Researcher: The target is the nitrite reductase small subunit NirD from an unclassified Salinibacterium: MTLLESPPHHAPPLLFAPQWHTVCSSSELESGWAVAALVGDRQVAIAVVGGEVFAVSHLDPMSGAPVMARGIVGSRRAEGEGHRPTITSPLLKQVYDLRTGRCYNDPDLMLECYPTRVVDGMVEVGVPM

The starting minibinder is: RKYSKKEMTEAFKILKEEYKNDKELQKIFNKFFEKGKLSKKEFIKVIAILREYGVYMYFSYNV

Folding the sequences together gives this model.
Amino acid sequence: MTLLESPPHHAPPLLFAPQWHTVCSSSELESGWAVAALVGDRQVAIAVVGGEVFAVSHLDPMSGAPVMARGIVGSRRAEGEGHRPTITSPLLKQVYDLRTGRCYNDPDLMLECYPTRVVDGMVEVGVPM
Amino acid sequence: RKYSKKEMTEAFKILKEEYKNDKELQKIFNKFFEKGKLSKKEFIKVIAILREYGVYMYFSYNV
Repeated sequence: MTLLESPPHHAPPLLFAPQWHTVCSSSELESGWAVAALVGDRQVAIAVVGGEVFAVSHLDPMSGAPVMARGIVGSRRAEGEGHRPTITSPLLKQVYDLRTGRCYNDPDLMLECYPTRVVDGMVEVGVPM
Repeated sequence: RKYSKKEMTEAFKILKEEYKNDKELQKIFNKFFEKGKLSKKEFIKVIAILREYGVYMYFSYNV
């Protein structure tokens, strides 16, 4: 059982720290585009928007097809928040928030998200152990 | 590996105290503890809000 948490709170007894994987150099990523990567046993889409790296499931939440890295990376305005980073499924046109995974088209759909960090120019993605 | 409902409930108790000043989370958590369940939409909203705080949790969602 894996539970990923931000610092300063206590977790349930079955909490696991994320297993960090080095995926690529940050210089290999192009703003506004996504790439697919295998992180552990998970297919992950990695995108850059506004200088920030996002990692989400490569699997389309609705179809289960491994296609999200081929989606349209972009942004949309949210009232009072400025721009939100998005990725749009290439098959079904659902638009997902890259930070939260919420689907703007259907509140019952969610895209899995993974924490990211950049360490010495290398992009790392955290997955459940 | 995803957490069970019991493990999710334990996590929600901790998170309710940790984020006591977030009105939207409190409203949803209060409903969960009163009714014993959340709709899929409410569950997704909790996960989305936690991700805004940088908290990544993976639960089996099976109401």

Modeller: All structures and changes in binding here are predictions, not measurements.

Researcher: Going by the predictions, would I regret ordering a binder with Glu7Leu, Arg51Gln and Tyr58Val?

Modeller: Probably; predicted binding gets much worse, with no reliable pose. In the starting design, our reference, Arg51 hydrogen-bonds to the target's Thr100 and Leu111 backbone and pairs with Glu112, while Tyr58 rests against Tyr114 and Pro128. Shorter side chains plausibly cannot bridge those distances.

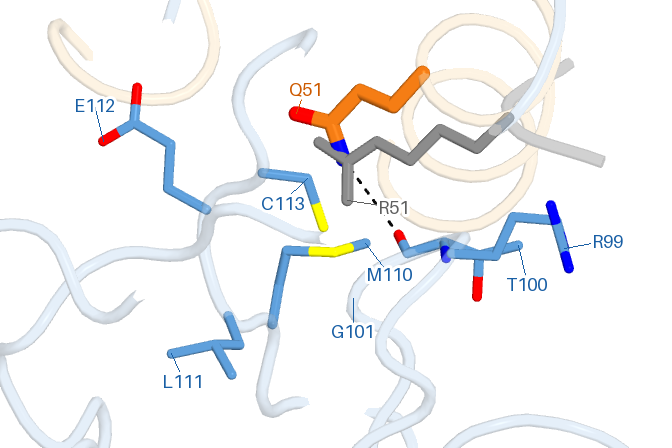
Arg51Gln near target Thr100, Leu111 and Glu112, with the old side chain gray, the new one orange and target residues blue. These views use one predicted model apiece and draw its polar contacts as dashes; the text follows the consensus of the predictions, so the two can differ.

Researcher: Do Ile44Gly, Val55Ser and Tyr58Lys make the modelled binder less effective?

Modeller: Yes, far less, and its placement becomes uncertain. Glycine removes the side chain that covers target Asp108, Leu109 and Met110, and may loosen the helix. Lysine cannot offer Tyr58's flat aromatic surface.

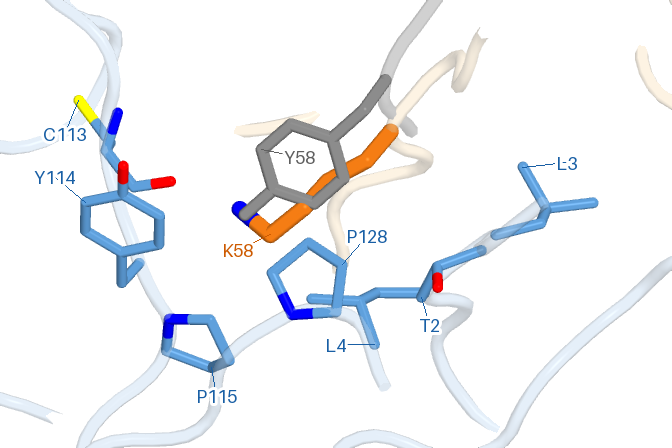
Tyr58Lys laid onto the reference pose, near target Tyr114 and Pro128.

Researcher: Do Tyr3Met, Ile14Met and Tyr19Ser weaken or strengthen predicted binding?

Modeller: They weaken it greatly. The binder shifts, position 3 loses target Leu14, and position 14 moves from target His10 and Pro12 to that leucine. Position 19 loses a marginal contact. No single culprit stands out.

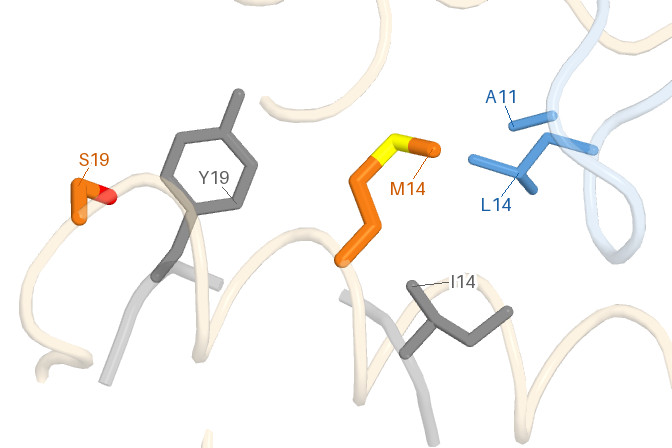
Ile14Met and Tyr19Ser near target Ala11 and Leu14, with the old binder laid onto the new pose.

Researcher: Say we engineer in Arg1His, Ile44Arg and Val55Ile. Predicted gain, loss or no real change?

Modeller: No real change, so the reference stays. In a shifted pose, Arg44 still lies against target Met110 and adds a salt bridge to Asp108, but the binder's Lys40 loses that aspartate. His1 meets target Phe16, and Ile55 meets Pro12 and Leu15. Gains and losses may cancel.

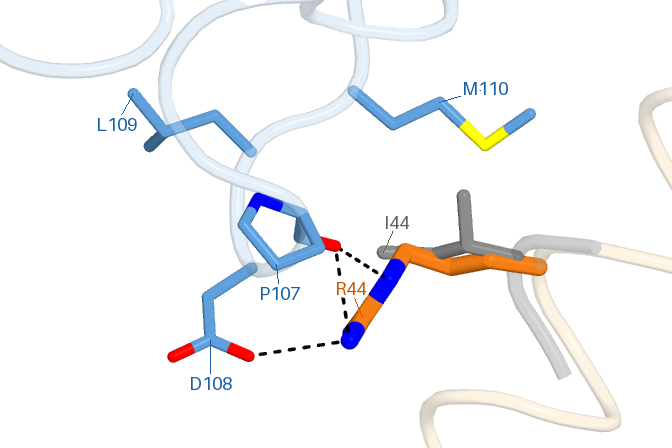
Ile44Arg beside target Pro107, Asp108 and Met110.

Researcher: Your verdict on Ser4Asn, Ile14Phe, Glu52Gln and Met57Lys: tighter, looser or the same in the model?

Modeller: Much looser, with no dependable pose. Glutamine lacks the charge behind Glu52's salt bridge to target Arg84, and phenylalanine may crowd target His10 and Pro12. Positions 4 and 57 have no steady contacts to lose.

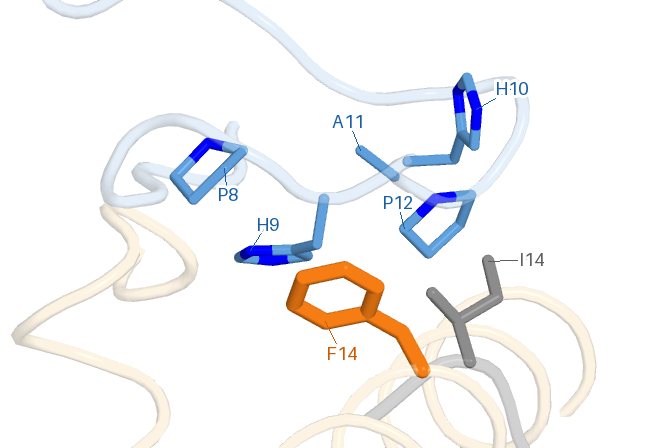
Ile14Phe laid onto the reference pose, near target His10 and Pro12.

Researcher: Are Tyr3Met, Ile14Val, Lys41Arg and Tyr53Lys an order I'd regret?

Modeller: No, predicted binding improves, and this candidate becomes the reference. Met3 settles against target Leu15, Arg41 keeps Pro107, and Val14 only grazes Pro8. Lys53 gains a backbone-to-backbone hydrogen bond with target Glu5, which may help, though such a bond doesn't specifically require lysine.

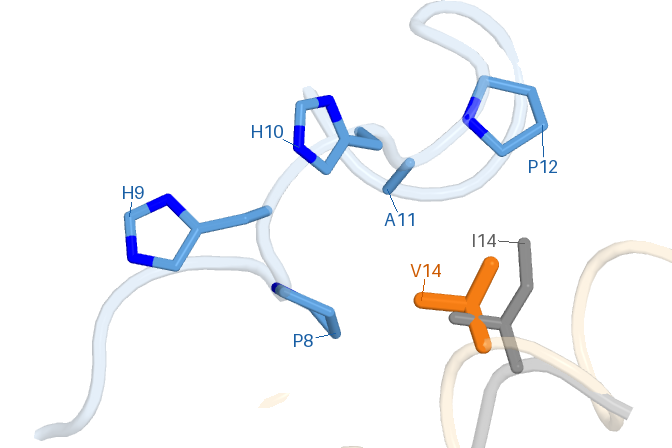
Ile14Val near target Pro8, His10 and Pro12.

Researcher: Do Glu18Arg, Arg51Lys and Lys53Arg leave the binder less effective?

Modeller: Yes, far less by prediction. As the pose moves, positions 18 and 53 lose target Pro8 and Glu5. Lys51 still touches Thr100 and Cys113 but drops the hydrogen bonds to the target's backbone. That suggests charge alone cannot replace arginine's branched, hydrogen-donating tip.

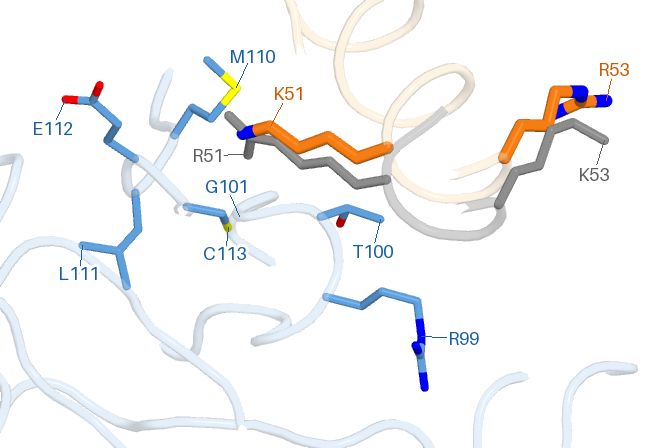
Arg51Lys and Lys53Arg, with target Thr100, Leu111 and Cys113.

Researcher: Do Tyr19Phe, Ile47Val and Arg51Pro strengthen or weaken binding?

Modeller: They sharply weaken predicted binding, leaving no trustworthy pose. Phenylalanine lacks the hydroxyl Tyr19 can offer target Glu5, and valine has less reach toward target Met110. Proline removes Arg51's hydrogen-bonding side chain and probably distorts the third helix.

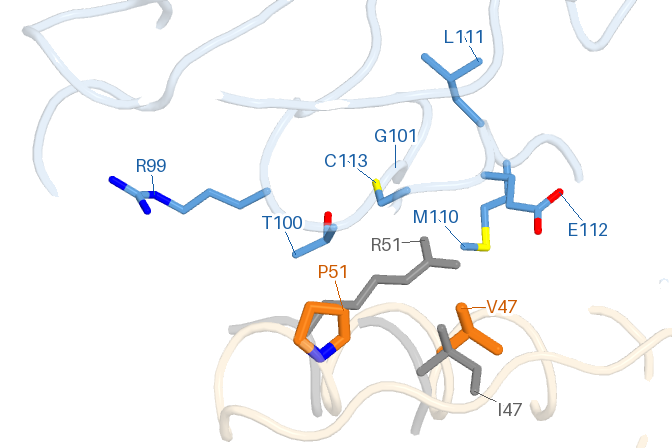
Arg51Pro and Ile47Val near target Thr100, Met110 and Leu111.

Researcher: Suppose we introduce Met3Val, Ile47Leu, Arg51Lys and Tyr56Arg. Gain, loss or no change?

Modeller: A large predicted loss, without a convincing pose. Besides replacing Arg51, this candidate removes the Tyr56 ring from target Cys113, Tyr114 and Pro115, a largely nonpolar patch that may suit a charge poorly. The milder mutations can't be judged separately.

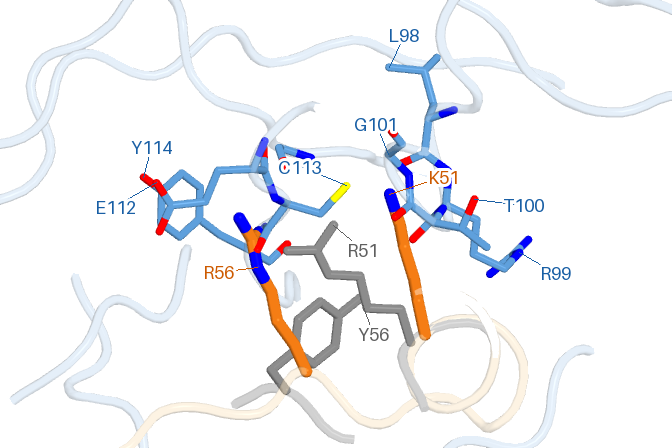
Tyr56Arg and Arg51Lys laid onto the reference pose, near target Thr100, Cys113 and Tyr114.

Researcher: Tighter, looser or the same with Val14Ile, Glu18Gln and Phe43Ser?

Modeller: Tighter in the model, making this the reference. None of the new side chains holds a steady contact, and positions 14 and 18 leave target Pro8. The pose shifts, bringing the binder's Lys40 against target Asp108 and its Tyr58 against Tyr114, so the benefit may be indirect.

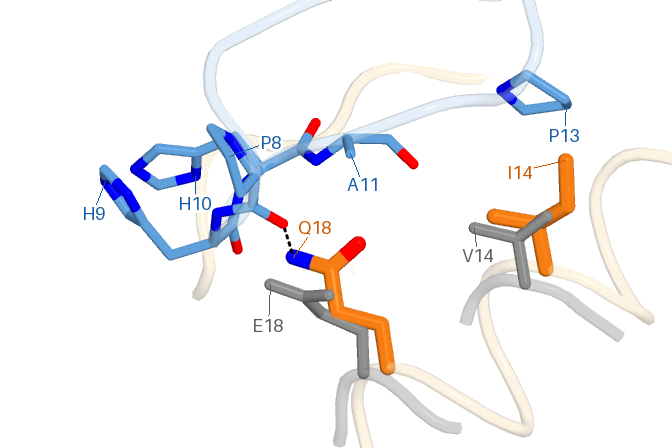
Glu18Gln and Val14Ile near target Pro8, His10 and Pro13.

Researcher: Would I be sorry to order Ile14Val, Arg41Lys and Glu52Ala?

Modeller: Probably; predicted binding is far worse. In the reference, Arg41 pairs with target Asp108, and Glu52 with target Arg84 and Arg99. Those salt bridges vanish as the binder shifts, and Val14 merely brushes target His10. Losing the charge pairs is a plausible cause.

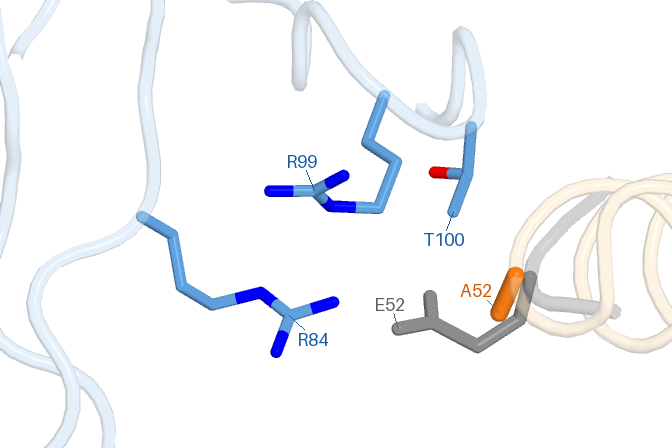
Glu52Ala near target Arg84, Arg99 and Thr100.

Researcher: Is the binder less effective with Ala11Leu, Leu15Gln, Lys40Arg and Arg51Thr?

Modeller: Much less, the model says. The pose changes, and Thr51 retains only target Thr100, without arginine's hydrogen bonds or salt bridge. Arg40 also loses the hydrogen bond to target Asp108's backbone. Leu11's new contacts with target Leu14 and Leu15 apparently don't compensate.

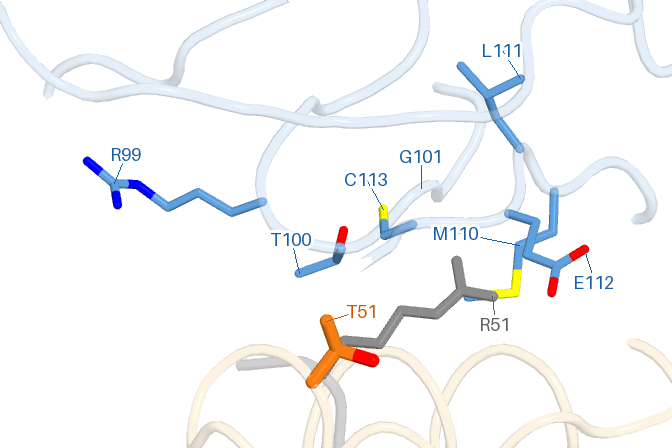
Arg51Thr near target Thr100, Leu111 and Glu112.

Researcher: Do Arg1Glu, Leu15Asn, Ala48Phe and Glu52Gln weaken binding or strengthen it?

Modeller: They weaken predicted binding greatly. Phe48 spreads from target Thr100 to Gly101, Arg102 and Met110, but the binder moves and its Ile44 loses Met110, so the ring may act as a wedge. Gln52 makes a hydrogen bond to target Arg84 in place of the salt bridges.

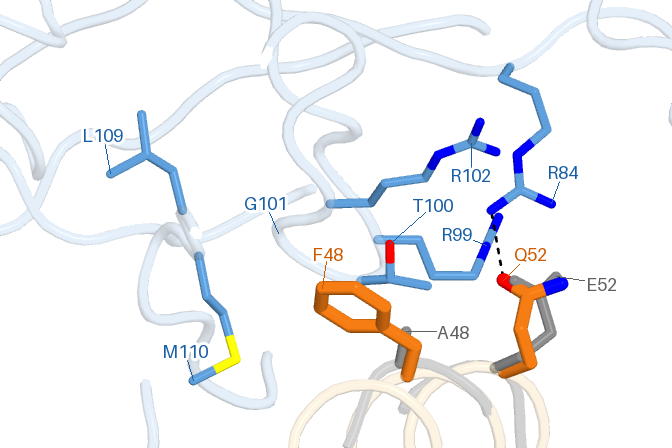
Ala48Phe and Glu52Gln near target Arg84, Thr100 and Met110.

Researcher: Say we build in Glu7Asp, Ala11Leu and Glu52Leu. Gain, loss or neither?

Modeller: A large computed loss. Leu52 lies against target Arg99 and Thr100 but cannot balance the positive charge there. In the altered pose, Leu11 rests on target Leu3, while the binder's Asp7 and Lys40 lose target Met1 and Asp108, respectively.

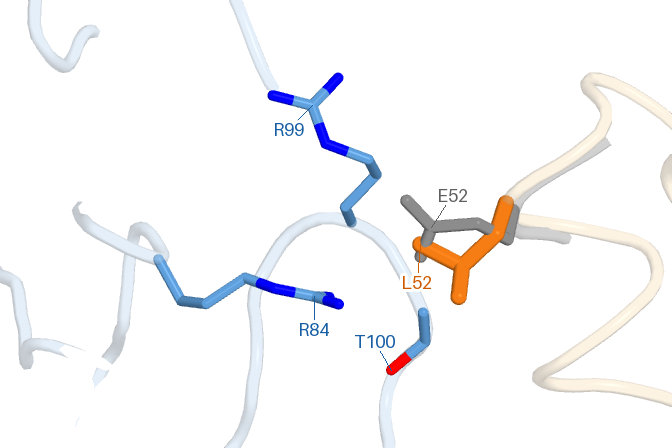
Glu52Leu beside target Arg84, Arg99 and Thr100.

Researcher: What's the verdict on Gln18Phe, Arg41His and Gly54Leu?

Modeller: Looser predicted binding. Phe18 gains target His10, and Leu54 just skims target Arg99. His41, shorter than arginine and mostly uncharged, gives up the salt bridge with target Asp108, which may outweigh the added contact.

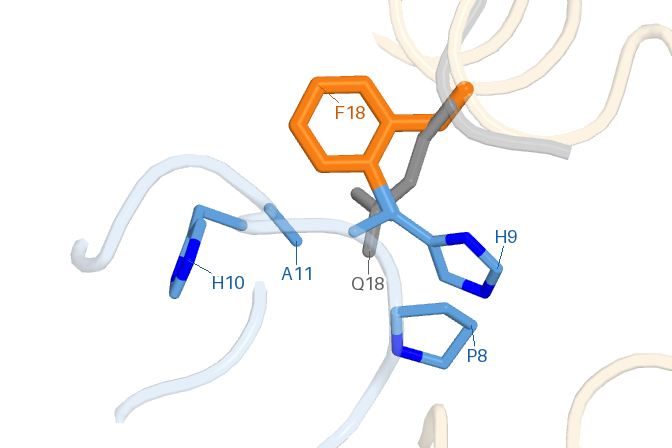
Gln18Phe near target Pro8, His9 and His10.

Researcher: Would ordering Leu15Phe, Gly54Arg, Val55Ile and Tyr56Met be cause for regret?

Modeller: Probably; modelled binding falls steeply. Met56 loses Tyr56's hold on target Leu4, Cys113, Tyr114 and Pro115, and the shifted binder loosens its grip on Asp108. Phe15 finds target Phe16. Arg54 pairs with the target's own Glu52, but sits near target Arg99, which likely repels it.

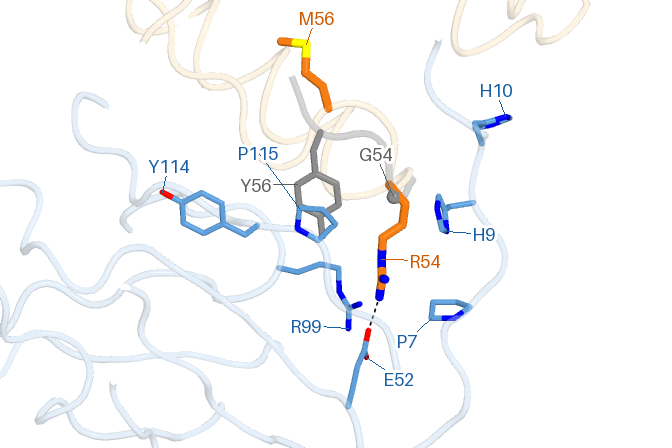
Tyr56Met and Gly54Arg near target Glu52, Arg99, Tyr114 and Pro115.

Researcher: Do Lys2Ile, Arg51Lys and Glu52Ser render the binder less effective?

Modeller: Yes, far less in the prediction, and no credible pose emerges. Lys2 has no steady target contact, so suspicion falls on positions 51 and 52, where the arginine tip and the neighboring negative charge disappear together.

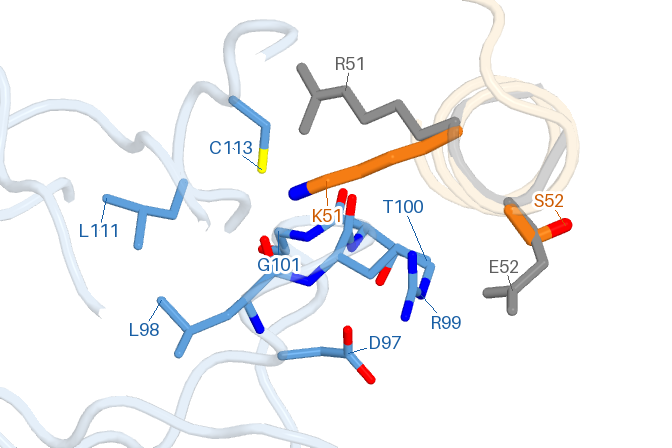
Arg51Lys and Glu52Ser laid onto the reference pose, near target Arg99, Thr100 and Leu111.

Researcher: Do Phe29Ile, Ile47Leu and Tyr61Leu weaken or strengthen binding?

Modeller: They strengthen predicted binding, giving a new reference. Leu47 keeps target Met110, Leu61 leaves it, and Ile29 stays off the interface. The pose adjusts so that the binder's Ile14 and Leu15 meet target Phe16, and its Glu7 meets target Leu15. That nonpolar contact may help, though no single mutation can be credited.

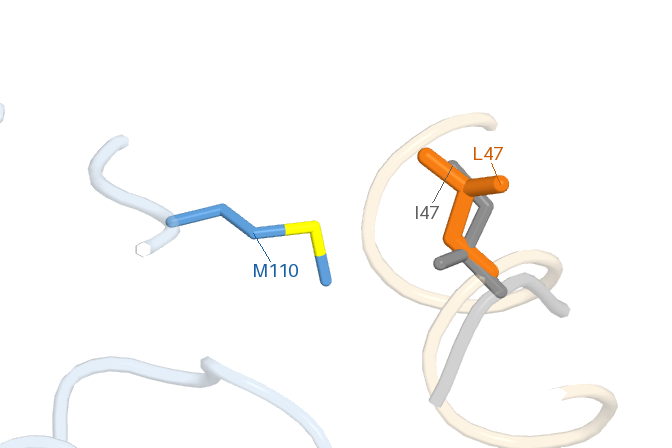
Ile47Leu beside target Met110.

Researcher: Say we add Ala11Pro, Ile14Val, Arg51Val and Met57Glu. Gain, loss or no real change?

Modeller: A large predicted loss, with the pose unresolved. Binder positions 11, 14 and 57 all touch target Phe16 in the reference. Proline may kink the first helix, glutamate brings charge to a nonpolar contact, and Val51 cannot reproduce arginine's polar bonds.

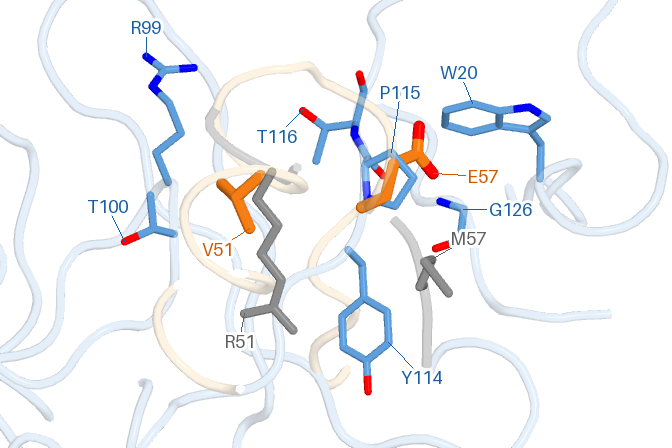
Arg51Val and Met57Glu laid onto the reference pose, near target Thr100, Tyr114 and Pro115.

Researcher: Which design comes out best overall?

Modeller: The one completed by Phe29Ile, Ile47Leu and Tyr61Leu. It also carries Tyr3Met, Glu18Gln, Lys41Arg, Phe43Ser and Tyr53Lys, with position 14 back to isoleucine. Its predicted binding is far better than the start's, and its modelled interface is confident.

Its sequence is: RKMSKKEMTEAFKILKEQYKNDKELQKIINKFFEKGKLSKRESIKVLAILREKGVYMYFSLNV

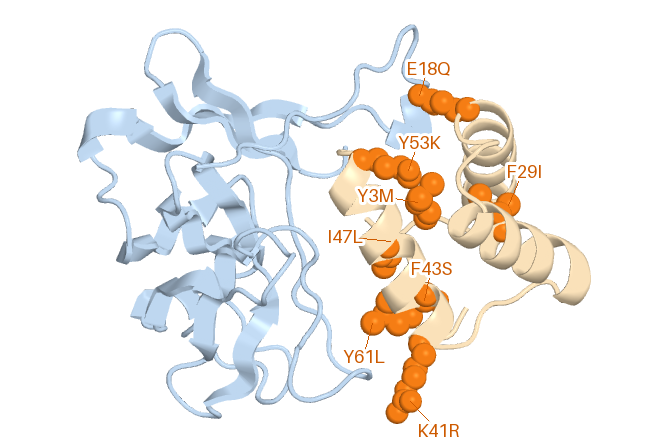
The final complex, with the target pale blue, the binder pale orange and side chains that differ from the start as orange spheres.

Researcher: What does this target want from a binder?

Modeller: The predictions favor a third helix with Arg51 bonding to the target's Thr100 and Leu111 backbone and to Glu112, and Glu52 facing target Arg84. They also favor aromatic Tyr56 and Tyr58 around target Tyr114. Every candidate replacing one of these fares far worse, although always alongside other mutations.

Positive side chains at binder positions 40 and 41 suit target Asp108, and leucine or isoleucine at 47 suits Met110. Position 44 accepts isoleucine or arginine, while 48 seems best kept small. Nonpolar residues at 11, 14, 15, 55 and 57 cover target Phe16, though contacts with that end of the target vary between poses.

The predictions argue against putting proline in the helices, neutralizing Glu52 or replacing Arg51, even with lysine.